# Antibody Fv variants against translation initiation factor 2 subunit beta

The target is translation initiation factor 2 subunit beta from Thermoprotei.

Target sequence: MSSEKEYVEMLDRLYSKLPEKGRKEGTQSLPNMIILNIGNTTIIRNFAEYCDRIRREDKICMKYLLKELAAPGNVDDKGELVIQGKFSSQVINTLMERFLKAYVECSTCKSLDTILKKEKKSWYIVCLACGAQTPVKPL

Starting Fv, numbered sequentially along each chain: VH: QVQLKESGPGLVAPSQSLSITCTVSGFSLTSYGVHWVRQPPGKGLEWLGVIQLKGNTKYNSALMSRLSINRDNSKSQVFLKLNSLQTDDTAIYYCARGGVNNPVVLAYWGQGTLVTVSA VL: DIQMTQSPASLSASVGETVTITCRASENVLKWLAWYQHKQGKSPQLLVYNADKLAEGVPSRFSGSGSGTQFSLKINSLQPEDFGSYYCQHTKGYPLTFGGGTKLEIK

Predicted complex (target, then binder):
Amino acid sequence: MSSEKEYVEMLDRLYSKLPEKGRKEGTQSLPNMIILNIGNTTIIRNFAEYCDRIRREDKICMKYLLKELAAPGNVDDKGELVIQGKFSSQVINTLMERFLKAYVECSTCKSLDTILKKEKKSWYIVCLACGAQTPVKPL
Amino acid sequence: QVQLKESGPGLVAPSQSLSITCTVSGFSLTSYGVHWVRQPPGKGLEWLGVIQLKGNTKYNSALMSRLSINRDNSKSQVFLKLNSLQTDDTAIYYCARGGVNNPVVLAYWGQGTLVTVSA
Amino acid sequence: DIQMTQSPASLSASVGETVTITCRASENVLKWLAWYQHKQGKSPQLLVYNADKLAEGVPSRFSGSGSGTQFSLKINSLQPEDFGSYYCQHTKGYPLTFGGGTKLEIK
Repeated sequence: MSSEKEYVEMLDRLYSKLPEKGRKEGTQSLPNMIILNIGNTTIIRNFAEYCDRIRREDKICMKYLLKELAAPGNVDDKGELVIQGKFSSQVINTLMERFLKAYVECSTCKSLDTILKKEKKSWYIVCLACGAQTPVKPL
Repeated sequence: QVQLKESGPGLVAPSQSLSITCTVSGFSLTSYGVHWVRQPPGKGLEWLGVIQLKGNTKYNSALMSRLSINRDNSKSQVFLKLNSLQTDDTAIYYCARGGVNNPVVLAYWGQGTLVTVSA
Repeated sequence: DIQMTQSPASLSASVGETVTITCRASENVLKWLAWYQHKQGKSPQLLVYNADKLAEGVPSRFSGSGSGTQFSLKINSLQPEDFGSYYCQHTKGYPLTFGGGTKLEIK
């Protein structure tokens, strides 16, 4: 077997691990957040779209993020989150990944296709893929 | 290649039970749930239920007293059972699977099987 | 349960025309809505998911819009293969429910 064949097989394994572009079956993926710093303000331009993709109200996502940043902010009419303070995209992305793990991802099957169920003072993640219900701390 | 195929009895008498088998290929039933949908003649689509990847089920509220969904993971088969048949249960029955990371959006469908409930 | 109301129930149009089909949810479903095309003798086919995301392989003349309780499917420049029935479905959570359907016929 030539080294060319080994190289081709390595490329096939690498490409099989890459996300497929443009799946036709209704595949859901998270958009990259569009984060801008303007003066002493951080803006996430597609914040509402990002929250919609994970089936969460933007005010829930915002409450988590602003609490972790210890900063004031609000979602405007265009669905952009405007945060007082200058924060790097790395910080914002890290905190939203923590939010996904804590309030979105099913701990049983790791699906992100979940809903948040609120019952008075109790909150639960309900998985639409496997049906698991996981209690979480109210925000 | 994801495929689903329904196999049913064709004709069934009223008051009897309907059993339909959905045979799947190209995915594991432990990784994806399977939905059932029907369409009565001249009417719209009606969602019947789902068996989720852990084997638990959800049903159409109006039919849940007569309806059960089961599976055999080793045979890649999902079974729909509808008891106490009436003539208005005549329909084309479909099984369907959700998209990747989107279990409630029915991206893959079987060809359907007609079941007629008639004396 | 969430009820989906679809209008019109039927629609006649000519090839080349633009049509709009609407769907109303009985409660807020945010962007969680799908559209399907169903031709007689065929299986249903996913057209749109998450209100405005076109499924792979679906022609760009199809577009979805809306959020909350009001949604639309628009078909620009109708083609002969577009005639058939169209269904909306909320995807907020179980149980899932379909709209009553819209039959699109050639004029």

All structures and effects on binding described here come from computational prediction, not laboratory measurement.

## VL E56D

With VL E56D included, the binder is predicted to track the starting design closely. In CDR-L2, E56 lies against target R23 and K24 and shares a backbone hydrogen bond with K24. The shorter aspartate keeps no stable contact and the pose shifts, suggesting that these contacts are dispensable. The starting Fv remains the working design.

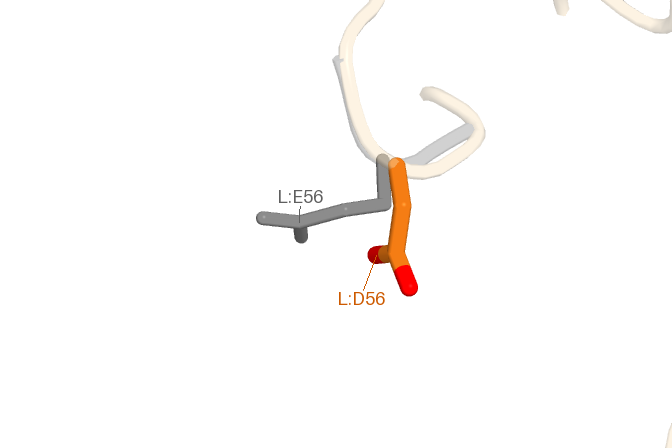
VL E56D, with the old side chain (gray) overlaid on the pose of the new (orange); target residues, otherwise blue, are too distant to appear. Throughout, dashed lines are the polar contacts of just the one model drawn; the text counts only contacts that most of the models share.

## VL Y94K

Assessed with VL Y94K, the binder is predicted to fall far below the working design. The CDR-L3 tyrosine rests on target L128 and hydrogen-bonds to its backbone. Lysine yields no reliable model of the complex, perhaps because a flexible, charged chain replaces the ring poorly beside leucine.

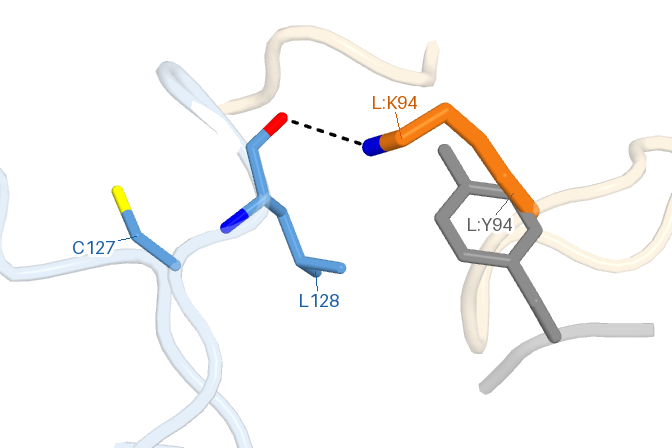
VL Y94K with target C127 and L128.

## VH K54R

The VH K54R variant is expected to bind about as strongly as the working design and is not kept. In CDR-H2, lysine touches target T108 and C130, while the equally positive arginine touches only C130. The pose shifts, and the VH N101 backbone gains a hydrogen bond to target E25.

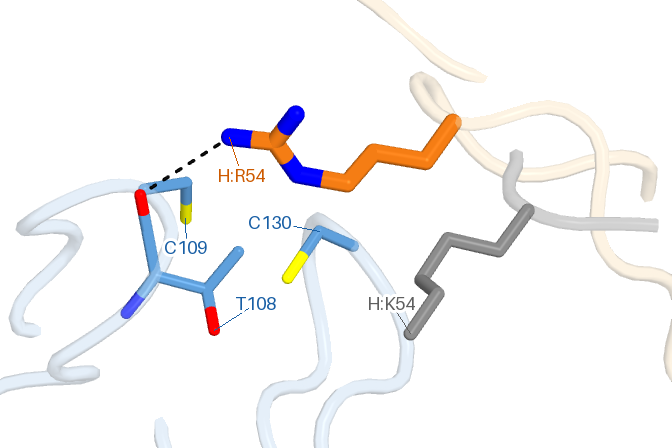
VH K54R with target T108, C109 and C130.

## VH V100F and VL T91S

With VH V100F and VL T91S present, predicted binding stays close to that of the working design. The CDR-H3 mutation trades packing against target T27 for backbone hydrogen bonds to E25 and T27. In CDR-L3, serine preserves the backbone bond to target R55. Such bonds need no particular side chain, which may explain the tolerance. Neither mutation is kept.

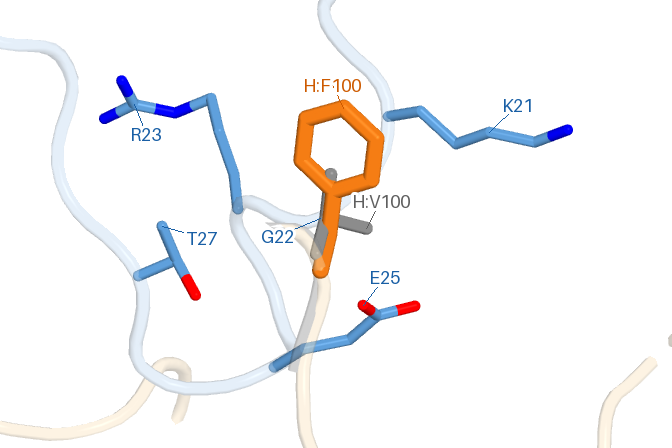
VH V100F with target K21, G22, R23, E25 and T27.

## VH N102D and V104G

Assessed together, VH N102D and V104G are predicted to underperform the working design severely. In CDR-H3, N102 hydrogen-bonds to the target G26 backbone and V104 contacts target L128; the variant cannot be placed with confidence. Aspartate lacks the amide donor and glycine removes a nonpolar side chain, so either could be responsible.

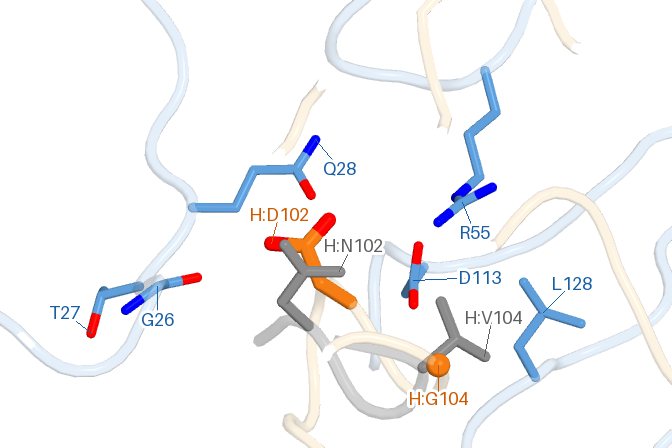
VH N102D and V104G overlaid on the earlier pose, with target G26, T27, Q28, R55, D113 and L128.

## VH Q52M

The VH Q52M variant is predicted to bind more strongly than the working design and replaces it. In CDR-H2, glutamine hydrogen-bonds to the target L128 backbone and touches C130. Methionine gives up that bond but lies along target A129, C130 and G131. These small residues appear to suit a flexible, nonpolar partner.

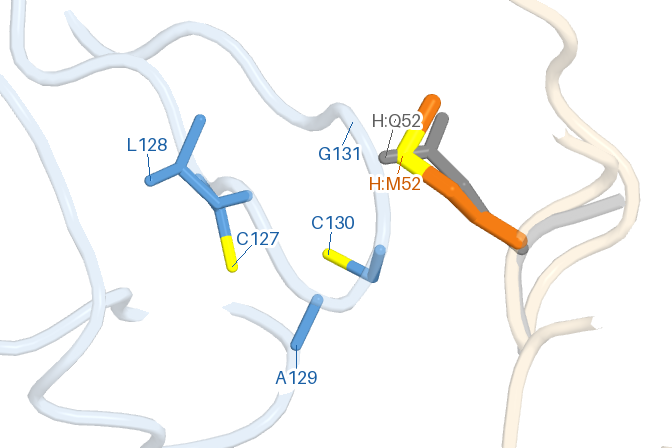
VH Q52M with target C127 through G131.

## VH N102S and V104L

As long as VH N102S and V104L are both included, the binder is expected to underperform the working design. Serine bonds to target Q28 where asparagine reached the G26 backbone. Leucine, although larger than valine, only grazes target L128. The two effects cannot be separated.

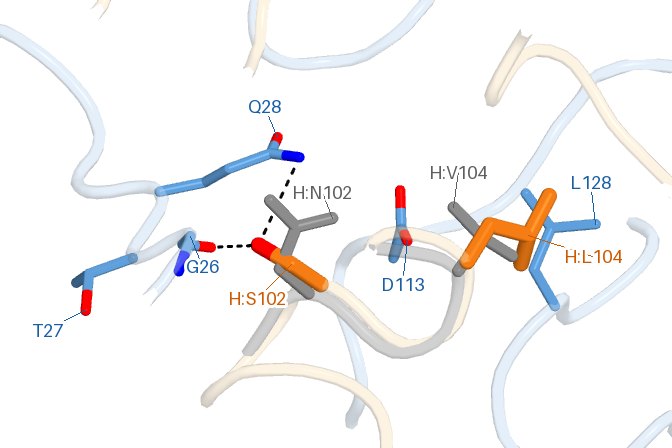
VH N102S and V104L in the new pose, with target G26, T27, Q28, D113 and L128.

## VH Y108F

Assessed with VH Y108F, the binder is predicted to perform like the working design, which stands. The CDR-H3 tyrosine leans on target E25, whereas phenylalanine, lacking the hydroxyl, has no persistent contact. That interaction seems to contribute little.

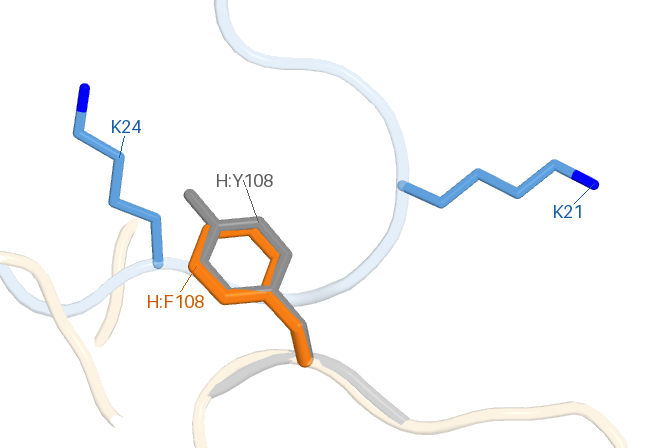
VH Y108F in the new pose, with target K21 and K24.

## VH V104T

The VH V104T variant roughly matches the working design in computed binding and is not kept. Threonine contacts target L128 as valine does, probably because it has the same branched shape despite its hydroxyl.

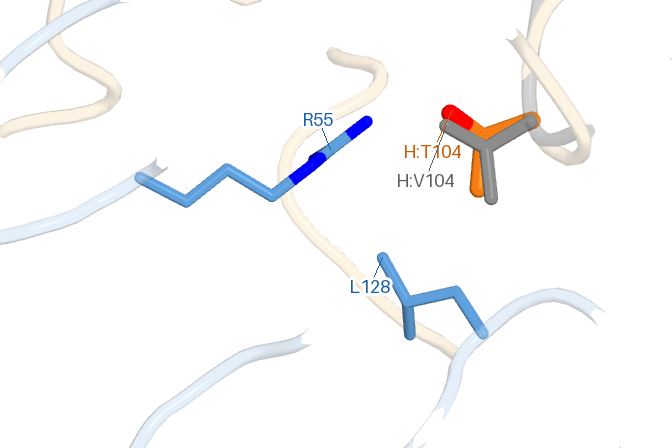
VH V104T with target R55 and L128.

## VH N101Q

With VH N101Q included, the binder is expected to stay level with the working design. The CDR-H3 asparagine only brushes target Q28 and D113. The longer glutamine lies against Q28 and hydrogen-bonds to that residue's backbone and to target R53, while its own backbone bonds to target E25. VL Y49 loses contact with target G26. The contacts do not explain the lack of gain, and the mutation is dropped.

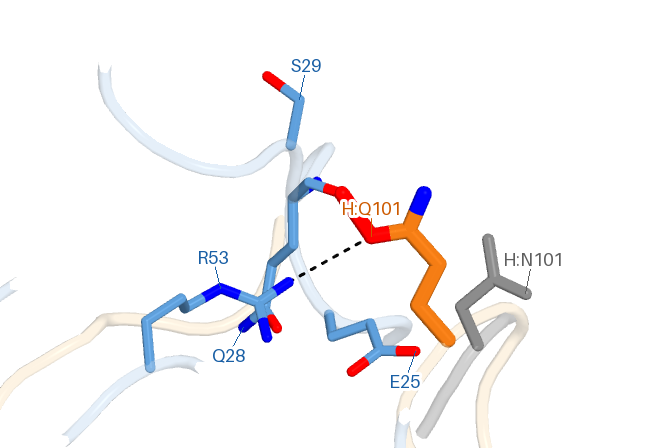
VH N101Q in the new pose, with target E25, Q28, S29 and R53.

## VH M52W

Assessed with VH M52W, the binder falls far short of the working design in predicted binding. Methionine fits along target A129, C130 and G131, but tryptophan gives no dependable pose. Its rigid rings are probably too bulky for this site.

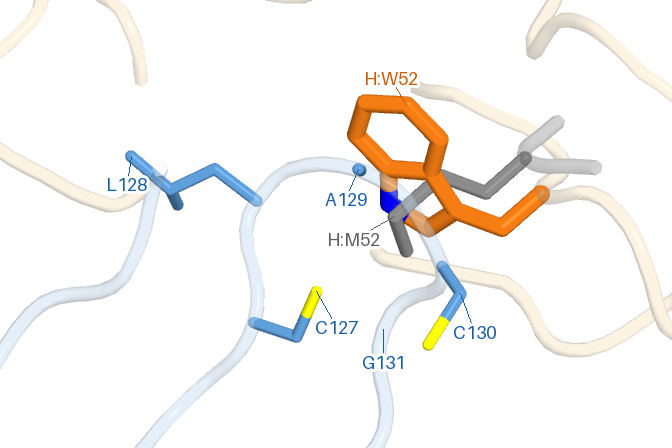
VH M52W with target C127 through G131.

## VL E56D alongside VH M52

Evaluated again, now with VH M52, VL E56D is predicted to bind about as strongly as the working design and is not kept. Glutamate touches target K24 but sits near the like-charged E25. Aspartate holds no contact in the shifted pose, so lost packing and relieved repulsion may cancel.

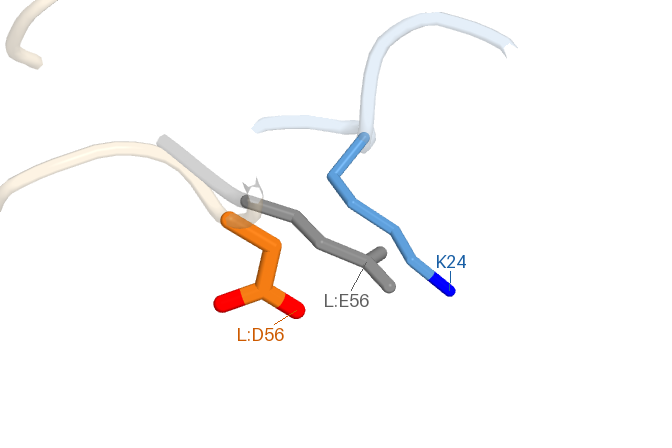
VL E56D in the new pose, with target K24.

## VH P103K and VL L30R

With VH P103K and VL L30R included, the binder is predicted to outbind the working design, and both are carried forward. In CDR-H3, proline contacts target D113, L128 and A129. Lysine retains D113 and A129 and adds a backbone hydrogen bond to D113, plausibly through the NH that proline lacks. In CDR-L1, a scarcely engaged leucine becomes an arginine that forms a salt bridge with target D52.

As the pose shifts, the VH N102 backbone bonds to target E25, VL K42 and S43 reach target E20, and VL K53 no longer sits near target R53. Both mutations put positive charge near an aspartate, but neither can be credited alone.

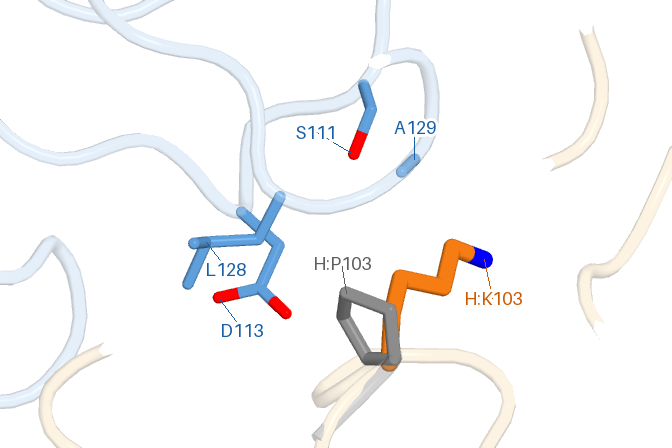
VH P103K in the new pose, with target S111, D113, L128 and A129.

## VH K103A and VL Y94V

Assessed together, VH K103A and VL Y94V are predicted to underperform the working design. Alanine keeps the backbone bond to target D113 but rests on L128 instead of D113 and A129. Valine loses both of tyrosine's interactions with L128. The shifted pose adds some CDR-H3 contacts but separates VH M52 from target A129 and G131, and VH N101 from target E25. The decline fits a need for VL Y94, although alanine may share the blame.

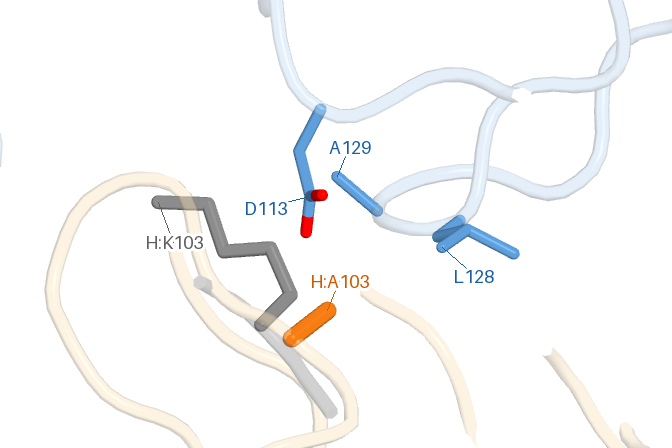
VH K103A in the new pose, with target D113, L128 and A129.

## VH L53I and VL W32N

The variant with VH L53I and VL W32N is predicted to bind more strongly than the working design and replaces it. In CDR-H2, isoleucine keeps leucine's contacts with target A129 and C130, including the backbone bond to A129, and adds C109. In CDR-L1, tryptophan lies against target R55 and bonds to the D52 backbone. Asparagine instead hydrogen-bonds to R55, as VH N102 now also does. Broader nonpolar packing, polar partners for the arginine, or both may account for the gain.

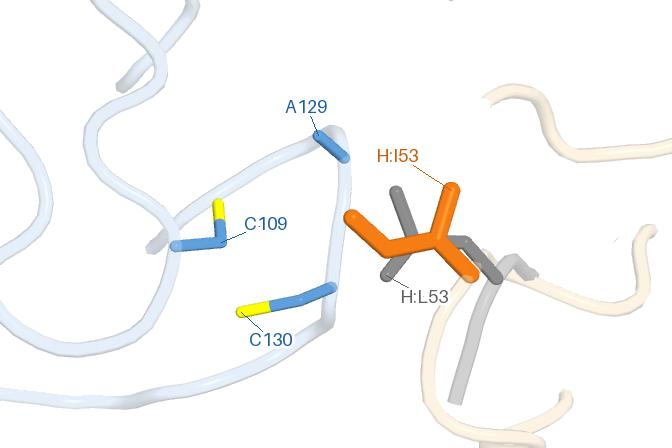
VH L53I with target C109, A129 and C130.

## VL K53D

With VL K53D included, the binder is predicted to underperform the working design by a wide margin. This CDR-L2 charge reversal exchanges a salt bridge to target E49 for one to target R53. The pose shifts: VH V100 and N102 lose backbone bonds to target E25, and VH K103 stops packing against target D113. New contacts, including a salt bridge from VH R97 to target E25, apparently do not compensate.

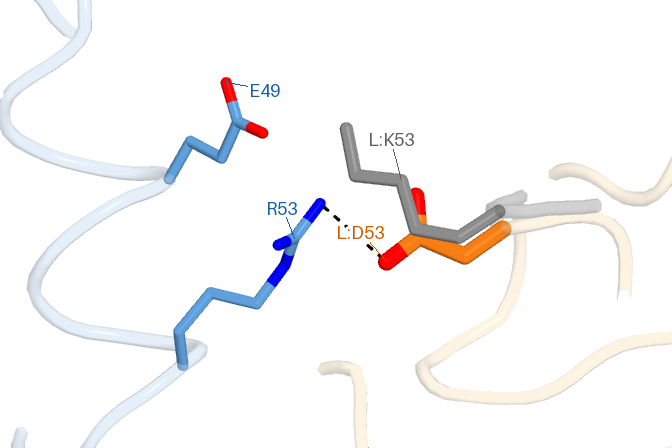
VL K53D with target E49 and R53.

## Final design and the target's preferences

The best design carries VH Q52M, L53I and P103K with VL L30R and W32N. It has a confidently modelled interface and is predicted to bind far better than the starting Fv.

Final sequence: VH: QVQLKESGPGLVAPSQSLSITCTVSGFSLTSYGVHWVRQPPGKGLEWLGVIMIKGNTKYNSALMSRLSINRDNSKSQVFLKLNSLQTDDTAIYYCARGGVNNKVVLAYWGQGTLVTVSA VL: DIQMTQSPASLSASVGETVTITCRASENVRKNLAWYQHKQGKSPQLLVYNADKLAEGVPSRFSGSGSGTQFSLKINSLQPEDFGSYYCQHTKGYPLTFGGGTKLEIK

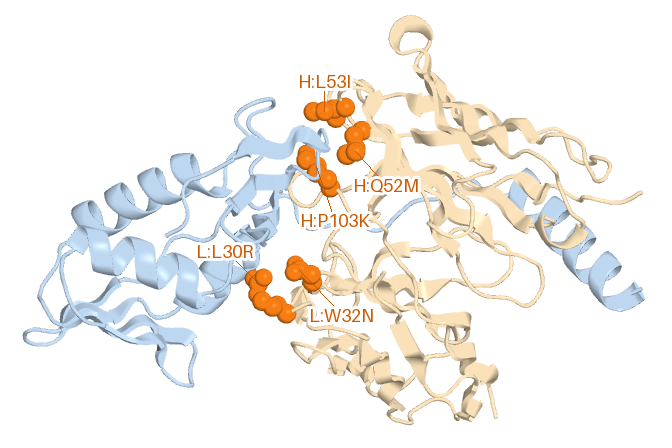
The final complex, with the target pale blue, the binder pale orange and the mutated side chains as orange spheres.

The predictions favor nonpolar coverage of target L128 through G131: flexible methionine at VH 52, isoleucine at VH 53, a small branched residue at VH 104 and tyrosine at VL 94. They also favor positive side chains at VL 53, VL 30 and VH 103, facing target E49, D52 and D113 respectively, and asparagines at VL 32 and VH 102 beside target R55. Support for VH 53, 102 and 103 and VL 30 and 32 comes only from paired mutations.

The substitutions tried at VH 54, 100, 101 and 108 and VL 56 and 91 make little predicted difference. The models disfavor a bulky ring at VH 52, negative charge at VL 53, loss of the VL 94 tyrosine, and replacing VH N102 and V104 together.